# A nanobody against a sugar transporter subunit

Our target was subunit IIB of a PTS sugar transporter from Lactobacillales. The site in question was a largely helical surface, rich in methionines and bordered by short loops.

The target sequence: MIKIRLICAMGMSTSMVVQKMREAADQLGLKADIAAQSETAFEEQGETVDLLLLGPQIGHLLAPLQERYRDAGFPIAVIDLMDYGMLNGEKILKDGLALIEEAK

The starting nanobody: QVQLVESGGGLVQAGGSLRLSCAASGFTGSIEYAWWYRQAPGKEREWVAAIDVAKGETWYADSVKGRFTISRDNAKNTVYLQMNSLKPEDTAVYYCNVAVRIGEGIYDFYWGQGTQVTVSA

This is the structural model for those sequences.
């Protein structure tokens, strides 16, 4: 089960992106746990993930989060602005899977 | 204070045309990216069209390709959606979403309040 978490500043677009990513995972036959949450909720969970994605609105958090989680072993990336706006969950998921593979 | 107002909706017979406008005011930047979405009653909001203003590139959902055209007025912060050959299935509230750059790789996103399009058989 691949675990992916999205942190974004605004709710409605994020939920639509998550749904499209889940649909893409289903079409690929991939078992994935994909969800959005606040930065605070992510920190409080304390669970490890395979990938952390940031919405384009909070791209400035990339470097601080990479430093905070530098020993955690999972990649952190900012979702491409156009993919996010187009709700292109398939591309976001596939790009994310490539990052997970590269981090091995 | 930034405001984004959609207009141009209304009632039209199948086969007709409408042009939606999404006008931005109250900010000093220019729209770099824009999207149109729609939401029919009881359904989830779906993406319809997108534009990268700087590159002049556009994209469309398969359901509207060839019938809808997204564009921008170079002199104004206004984005348009030209809707031709309308079908009853196009009935929805249409929303505009725009991205305005506020820093290096950082954007603010603004949503309009929606404009109703109703296509009668």
């Amino acid at each position: 089960m691949i675990k992916i978490r999205l942190i974004c500043a605004m709710g409605m677009s994020t939920s639509m992106v998550v749904q499209k990513m889940r649909e893409a995972a289903d079409q690929l036959g991939l078992k994935a746990d994909i969800a959005a949450q606040s930065e605070t909720a992510f920190e409080e969970q304390g669970e490890t993930v395979d990938l952390l994605l940031l919405g384009p609105q909070i791209g400035h958090l990339l470097a601080p989060l990479q430093e905070r989680y530098r020993d955690a072993g999972f990649p952190i990336a900012v979702i491409d602005l156009m993919d996010y706006g187009m709700l292109n969950g398939e591309k976001i998921l596939k790009d994310g899977l490539a990052l997970i593979e590269e981090a091995k | 204070q930034v405001q984004l107002v959609e207009s141009g909706g209304g009632l039209v017979q199948a086969g007709g045309s409408l042009r939606l406008s999404c006008a931005a005011s109250g900010f000093t930047g220019s729209i770099e990216y824009a999207w149109w979405y729609r939401q029919a009653p009881g359904k989830e909001r779906e993406w319809v069209a997108a534009i990268d203003v700087a590159k002049g590139e556009t994209w469309y959902a398969d359901s509207v390709k060839g019938r809808f055209t997204i564009s921008r007025d170079n002199a104004k912060n206004t984005v348009y959606l030209q809707m031709n050959s309308l079908k009853p299935e196009d009935t929805a509230v249409y929303y505009c979403n725009v991205a305005v750059r506020i820093g290096e790789g950082i954007y603010d996103f603004y949503w309009g309040q929606g404009t109703q399009v109703t296509v009668s058989a």

Every structure and binding outcome here was predicted, with no measurements behind it. Residues are numbered sequentially along each chain, rather than by an antibody scheme.

Three target regions made up the site: Met12 through Glu23, Pro56 through His60, and a mostly hydrophobic stretch from Leu81 through Leu87. Each mutant was built on the running best and compared with it.

## CDR3 and the stretch around the target's Gln57

We began in the nanobody's CDR3, with phenylalanine 109 to serine. The model's output was improved binding. The starting design could not be placed reliably on the target, whereas Ser109 now grazed the target's Met12 and Gln57. Such faint contacts hardly explained the gain, but this mutant became the running best.

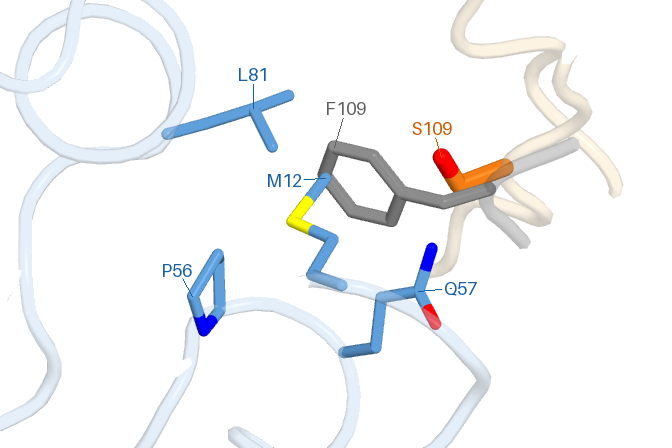
Phenylalanine 109 to serine near the target's Met12, Pro56, Gln57 and Leu81, with the old side chain gray, the new one orange and target residues blue. The close-ups each come from a single predicted structure, whose polar contacts are dashed; the text counts only contacts that most of the models share.

Next came isoleucine 102 to arginine, isoleucine 106 to serine and serine 109 back to phenylalanine. Honestly, this prediction looked like an improvement. Neither isoleucine had held a steady contact. Now Arg102 hydrogen-bonded to the backbone of the target's Gln57, Ser106 skimmed its Pro56 through His60, and Phe109 rested against its Pro56, Gln57 and Leu81. All three edits were carried forward, sharing the credit.

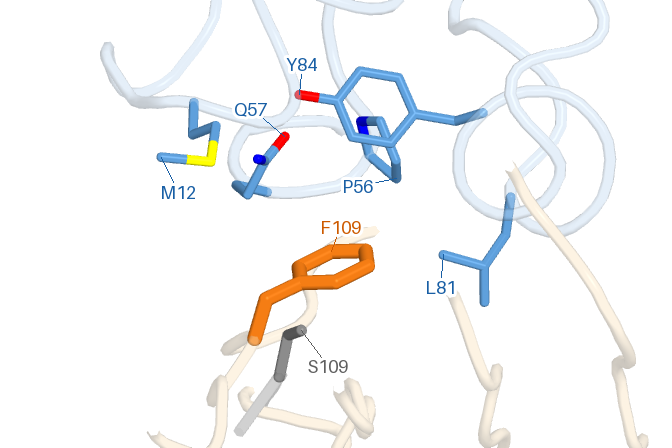
Serine 109 to phenylalanine, with the target's Met12, Pro56, Gln57, Leu81 and Tyr84.

Serine 106 to valine, per the model, probably impaired recognition severely. Valine leaned on the target's His60, and the binder's Arg45 reached the target's Met12, but the binder's Arg102 lost its hydrogen bond. A branched, nonpolar side chain may have suited this polar edge less well than a small hydroxyl. Serine stayed.

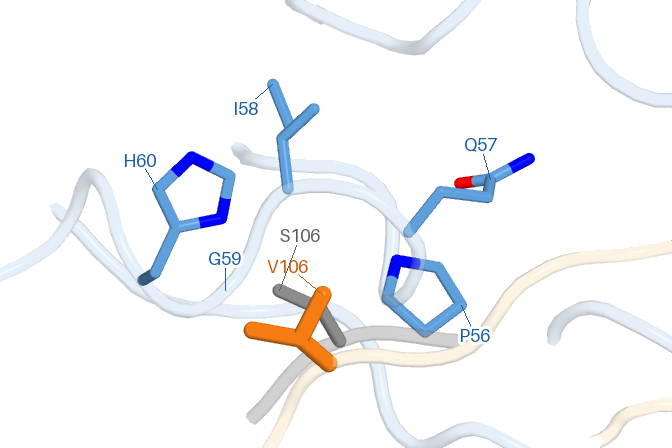
Serine 106 to valine beside the target's Pro56 through His60.

For glycine 105 to leucine, the model returned impaired binding. The backbone hydrogen bond to the target's Gly59 survived, and leucine added packing there. Farther away, though, the binder's Ala50 parted from the target's Met86, suggesting that the extra bulk shifted the nanobody's seating. The edit was dropped.

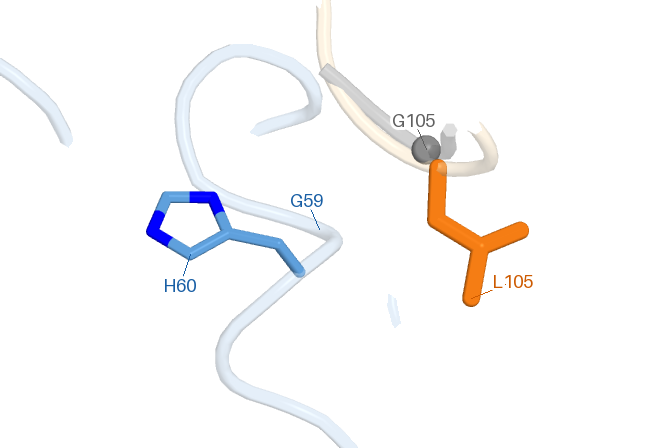
Glycine 105 to leucine beside the target's Gly59 and His60.

## CDR2, CDR3 and the target's Leu81 to Met86 patch

Then we had tryptophan 59 to arginine in CDR2, with glycine 105 to alanine and phenylalanine 109 to methionine. In the prediction, this looked like a step forward. Arg59 kept tryptophan's contact with the target's Met86 but released Met82. Ala105 only brushed the target, without glycine's backbone bond. Flexible Met109 exchanged the target's Pro56 for Tyr84 while retaining Gln57 and Leu81.

Elsewhere, the binder's Tyr37 settled against the target's Gly85, its Ala99 met the target's Leu81, and its Ala50 moved from the target's Met86 to Met82. The hydrophobic patch perhaps fitted better overall, and this became the running best.

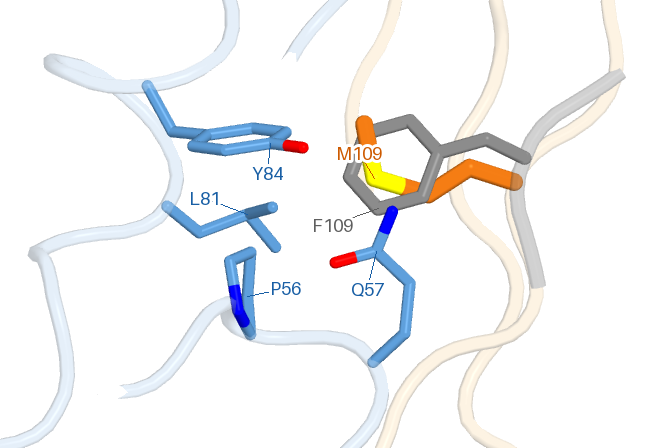
Phenylalanine 109 to methionine among the target's Pro56, Gln57, Leu81 and Tyr84.

Another mutant combined alanine 50 to isoleucine, isoleucine 51 to tyrosine and alanine 105 to histidine. According to the model, recognition probably suffered badly. Ile50 reached the target's Met86 as well as Met82, and His105 pressed on the target's Gly59, while Tyr51 lost a faint contact with the target's Met82. Despite new hydrogen bonds elsewhere, the binder's Trp35 left both methionines and its Tyr37 stopped packing against the target's Gly85. The larger residues may have displaced these aromatics, and none was kept.

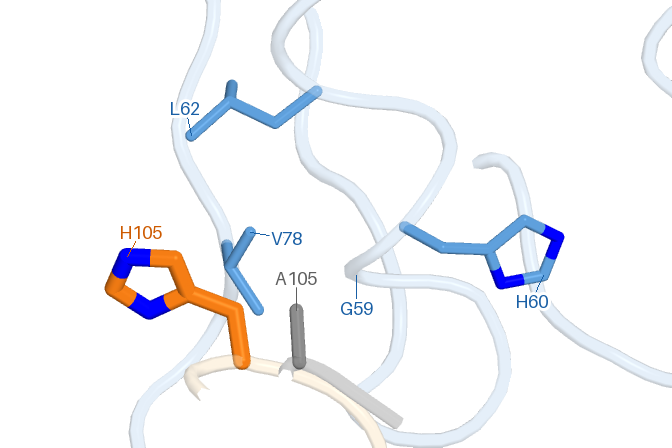
Alanine 105 to histidine, with the target's Gly59, His60, Leu62 and Val78.

For aspartate 52 to glutamine, serine 106 to asparagine and tyrosine 107 to leucine, the computed result was weaker binding. Position 52 loosened against the target's Met82, and Asn106 lacked the hydrogen bonds that serine by then made to the target's His60. Leu107 still met the target's Leu81 but lost the backbone bond to its Pro56. The binder's Arg102 also lost its bond, so poorer anchoring of CDR3 was a plausible cause. The running best stood.

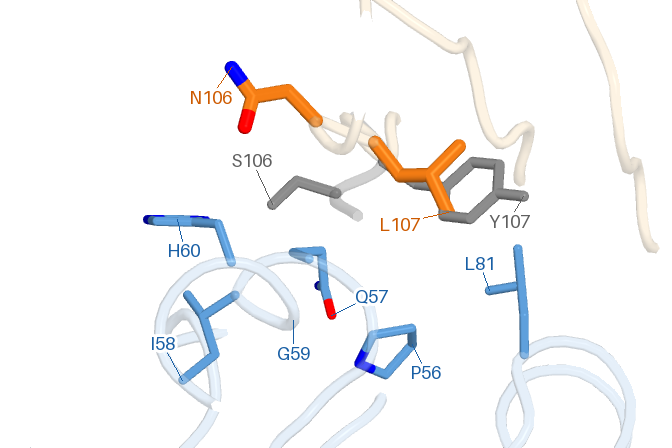
Tyrosine 107 to leucine and serine 106 to asparagine, with the target's Pro56 through His60 and Leu81.

The aspartate 52 to asparagine mutant, honestly, looked like a wash in the model. Packing against the target's Met82 faded to a light touch, which suggested that neither this contact nor the negative charge mattered much. Aspartate remained.

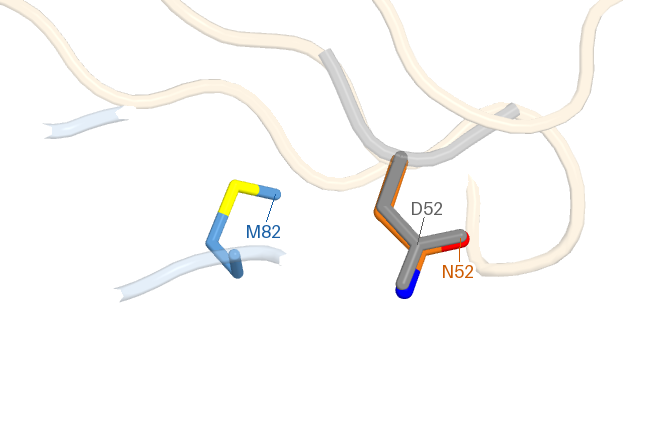
Aspartate 52 to asparagine beside the target's Met82.

Tyrosine 107 to tryptophan, per the model, probably enhanced recognition. Tryptophan preserved the backbone hydrogen bond to the target's Pro56 and the contact with its Leu81, and now also lay against the proline itself. The broader ring plausibly covered these nonpolar surfaces better. Meanwhile, the target's His60 gained a backbone bond with the binder's Ala105 and lost a bond with its Ser106. This edit was carried forward.

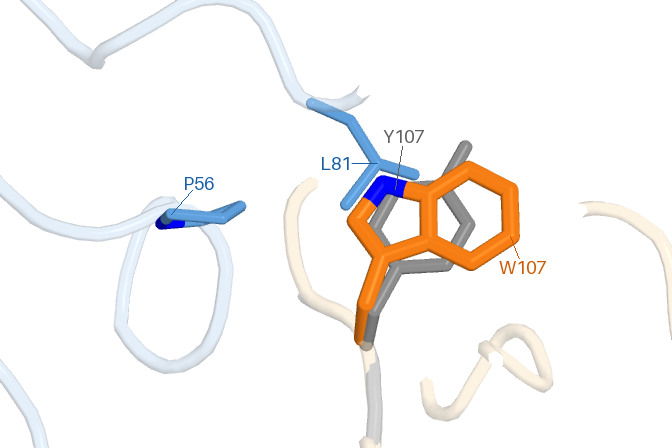
Tyrosine 107 to tryptophan with the target's Pro56 and Leu81.

Back in CDR2, the model's output for alanine 50 to proline was greatly impaired binding. Contact moved from the target's Met82 to Met86, and the binder's Ala105 lost its backbone bond to the target's His60. Proline restricts the backbone and lacks an amide hydrogen, so it may have distorted the strand supporting this face. Alanine stayed.

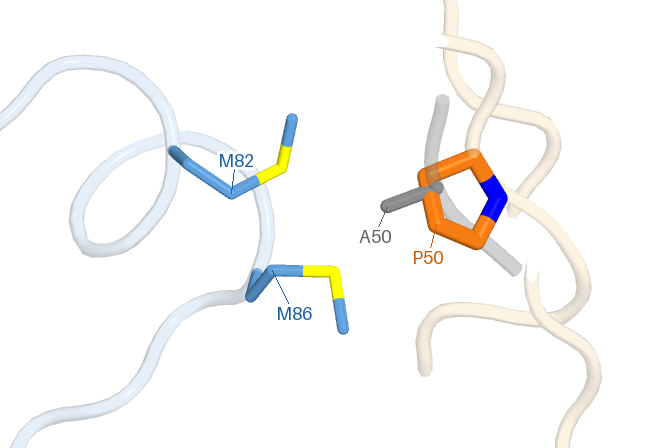
Alanine 50 to proline beside the target's Met82 and Met86.

## The CDR3 loop along the target's Pro56, Gly59 and His60

Next were aspartate 52 to tyrosine, alanine 105 to leucine and tryptophan 107 to phenylalanine. Frankly, the prediction looked like a long step backward. Tyr52 made only glancing contact with the target's Met82. Leu105 sat against the target's Gly59 but forfeited alanine's backbone bonds to that residue and His60. Phe107 kept its backbone bond to the target's Pro56 without covering the proline ring. Added bulk at 105 apparently could not replace backbone pairing, and the mutant was set aside.

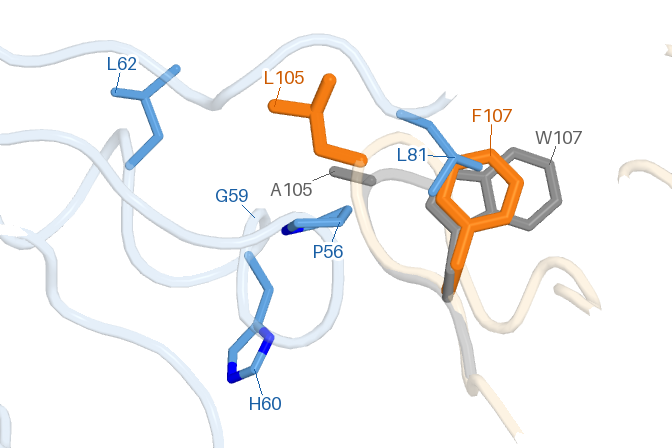
Tryptophan 107 to phenylalanine and alanine 105 to leucine, with the target's Pro56, Gly59, His60 and Leu81.

Alanine 105 to leucine, serine 106 to valine and methionine 109 to phenylalanine, by the model's account, probably damaged recognition heavily. Leu105 again traded backbone bonds for packing, Val106 leaned on the target's His60, and Phe109 added contact with its Pro56. The binder's Ala50 left the target's Met82, and its Trp111 lost a hydrogen bond to the target's Ser13. Relieving a like-charge approach between the binder's Glu44 and the target's Glu23 evidently did not compensate. Nothing was kept.

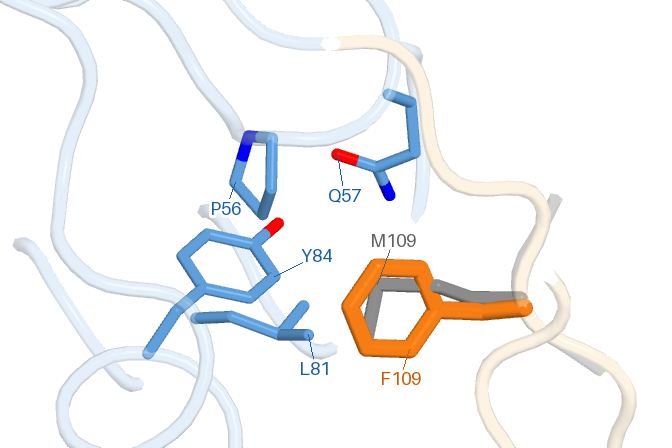
Methionine 109 to phenylalanine among the target's Pro56, Gln57, Leu81 and Tyr84.

For tyrosine 33 to valine in CDR1, with alanine 99 to leucine and alanine 105 to histidine, the model gave much poorer binding. Previously, Tyr33 had covered the target's Leu81 and Met82, Ala99 had met that same leucine, and Ala105 had paired with the target's backbone. The mutant had no reliable placement, so its contacts could not tell us which edit mattered. It was discarded.

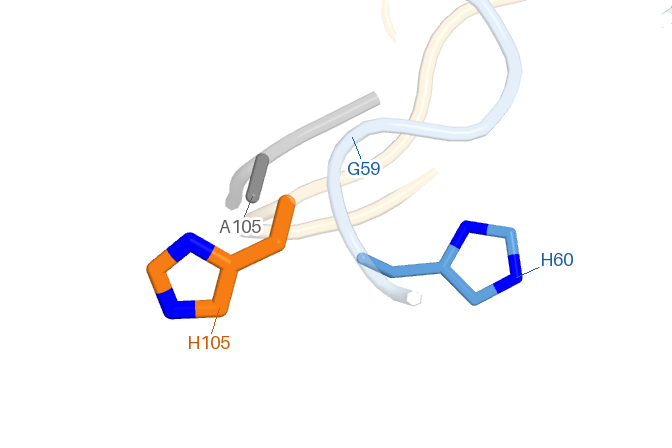
Alanine 105 to histidine beside the target's Gly59 and His60.

Then came arginine 59 to tryptophan, alanine 105 to glycine and tryptophan 107 to phenylalanine. As modelled, this looked like a step backward. Trp59 regained the target's Met82, and the binder's Ser106 found hydrogen bonds to the target's Gly59 and His60. But Gly105 paired only with the target's Gly59, Phe107 no longer covered its Pro56, and the binder's Ala50 lost the target's Met82. Those losses seemingly outweighed the gains, and the running best held.

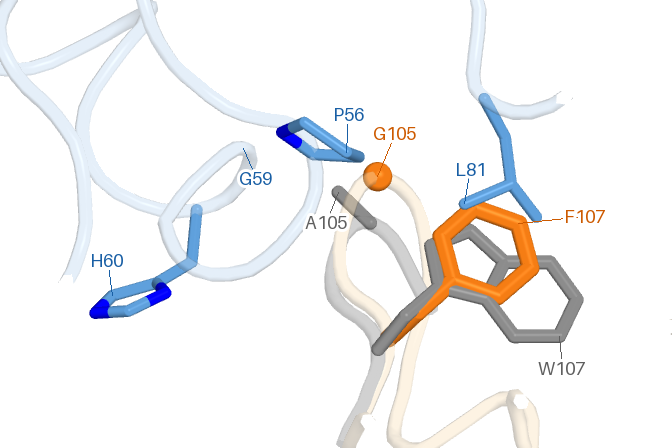
Tryptophan 107 to phenylalanine and alanine 105 to glycine, with the target's Pro56, Gly59, His60 and Leu81.

## Binder position 109 and its neighbours

Methionine 109 to phenylalanine on its own, per the model, probably impaired recognition. The ring retained the target's Gln57, Leu81 and Tyr84 and added Pro56, while the binder's Ser106 bonded to the target's His60. Yet the binder's Ala50, Ala105 and Trp111 lost their respective links to the target's Met82, His60 and Ser13. A rigid ring may have fitted locally at the expense of the wider interface. Methionine stayed.

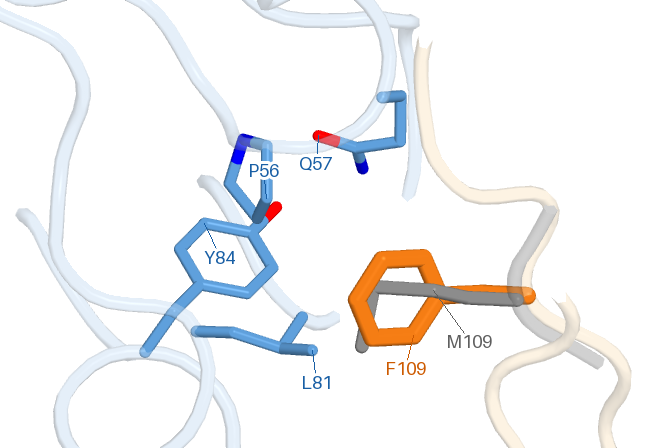
Methionine 109 to phenylalanine beside the target's Pro56, Gln57, Leu81 and Tyr84.

For serine 106 to threonine, tryptophan 107 to tyrosine and methionine 109 to phenylalanine, predicted binding fell sharply. Thr106 hydrogen-bonded to the target's His60, but the binder's Ala105 lost its backbone bond there. Tyr107 held the target's Leu81 while letting go of Pro56, and Phe109 exchanged the target's Tyr84 for Pro56. Disturbed backbone pairing again seemed a likely contributor, and the edits were dropped.

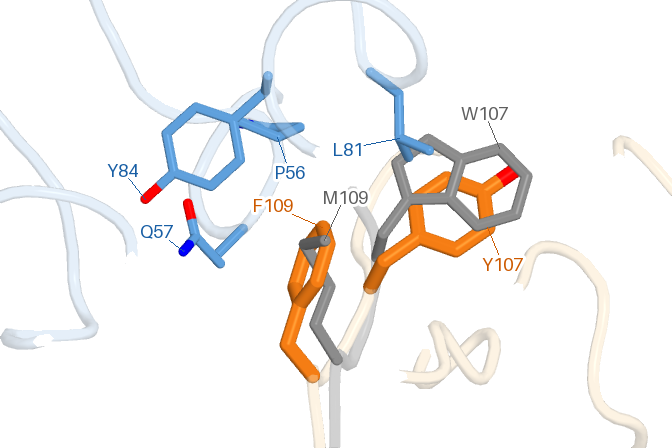
Methionine 109 to phenylalanine and tryptophan 107 to tyrosine, with the target's Pro56, Gln57, Leu81 and Tyr84.

## The whole interface

The overall best was the mutant that introduced Trp107. It differed from the start at Arg59, Arg102, Ala105, Ser106, Trp107 and Met109, and was predicted to bind far better, with a confidently modelled interface.

Its sequence: QVQLVESGGGLVQAGGSLRLSCAASGFTGSIEYAWWYRQAPGKEREWVAAIDVAKGETRYADSVKGRFTISRDNAKNTVYLQMNSLKPEDTAVYYCNVAVRRGEASWDMYWGQGTQVTVSA

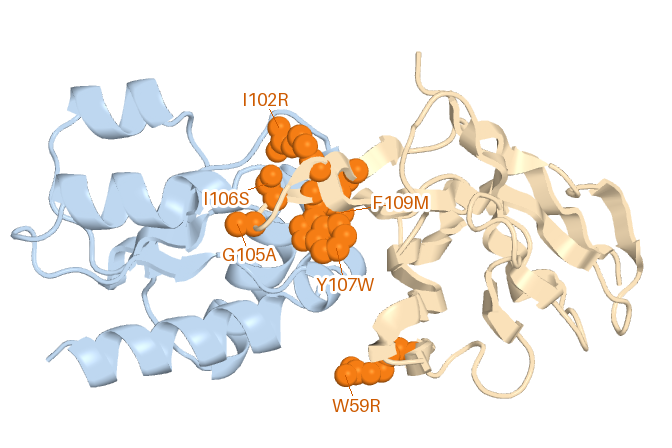
The whole final complex, with the target pale blue, the binder pale orange and side chains that differ from the start as orange spheres.

So what did this target want? Along its Pro56 to His60 stretch, the predictions favored backbone pairing with CDR3, with a small alanine at binder position 105, serine at 106 and a broad tryptophan at 107. At 109, once that arrangement was established, they preferred flexible methionine to phenylalanine.

Over the target's Leu81 to Leu87 patch, the favored design laid the aromatics Tyr33, Trp35, Tyr37 and Trp47, alongside small Ala50 and Ala99. Its framework Arg45 and Trp111 engaged the target's helix around Met16. The binder's Arg59 and Arg102 were never tested alone, and position 52 accepted either aspartate or asparagine.

The predictions argued against bulk at 105, valine at 106 and proline at 50, and, less directly, against other enlargements at 50 and 106. Above all, they disfavored gaining a local contact at the cost of backbone hydrogen bonds or the fit across the target's methionines.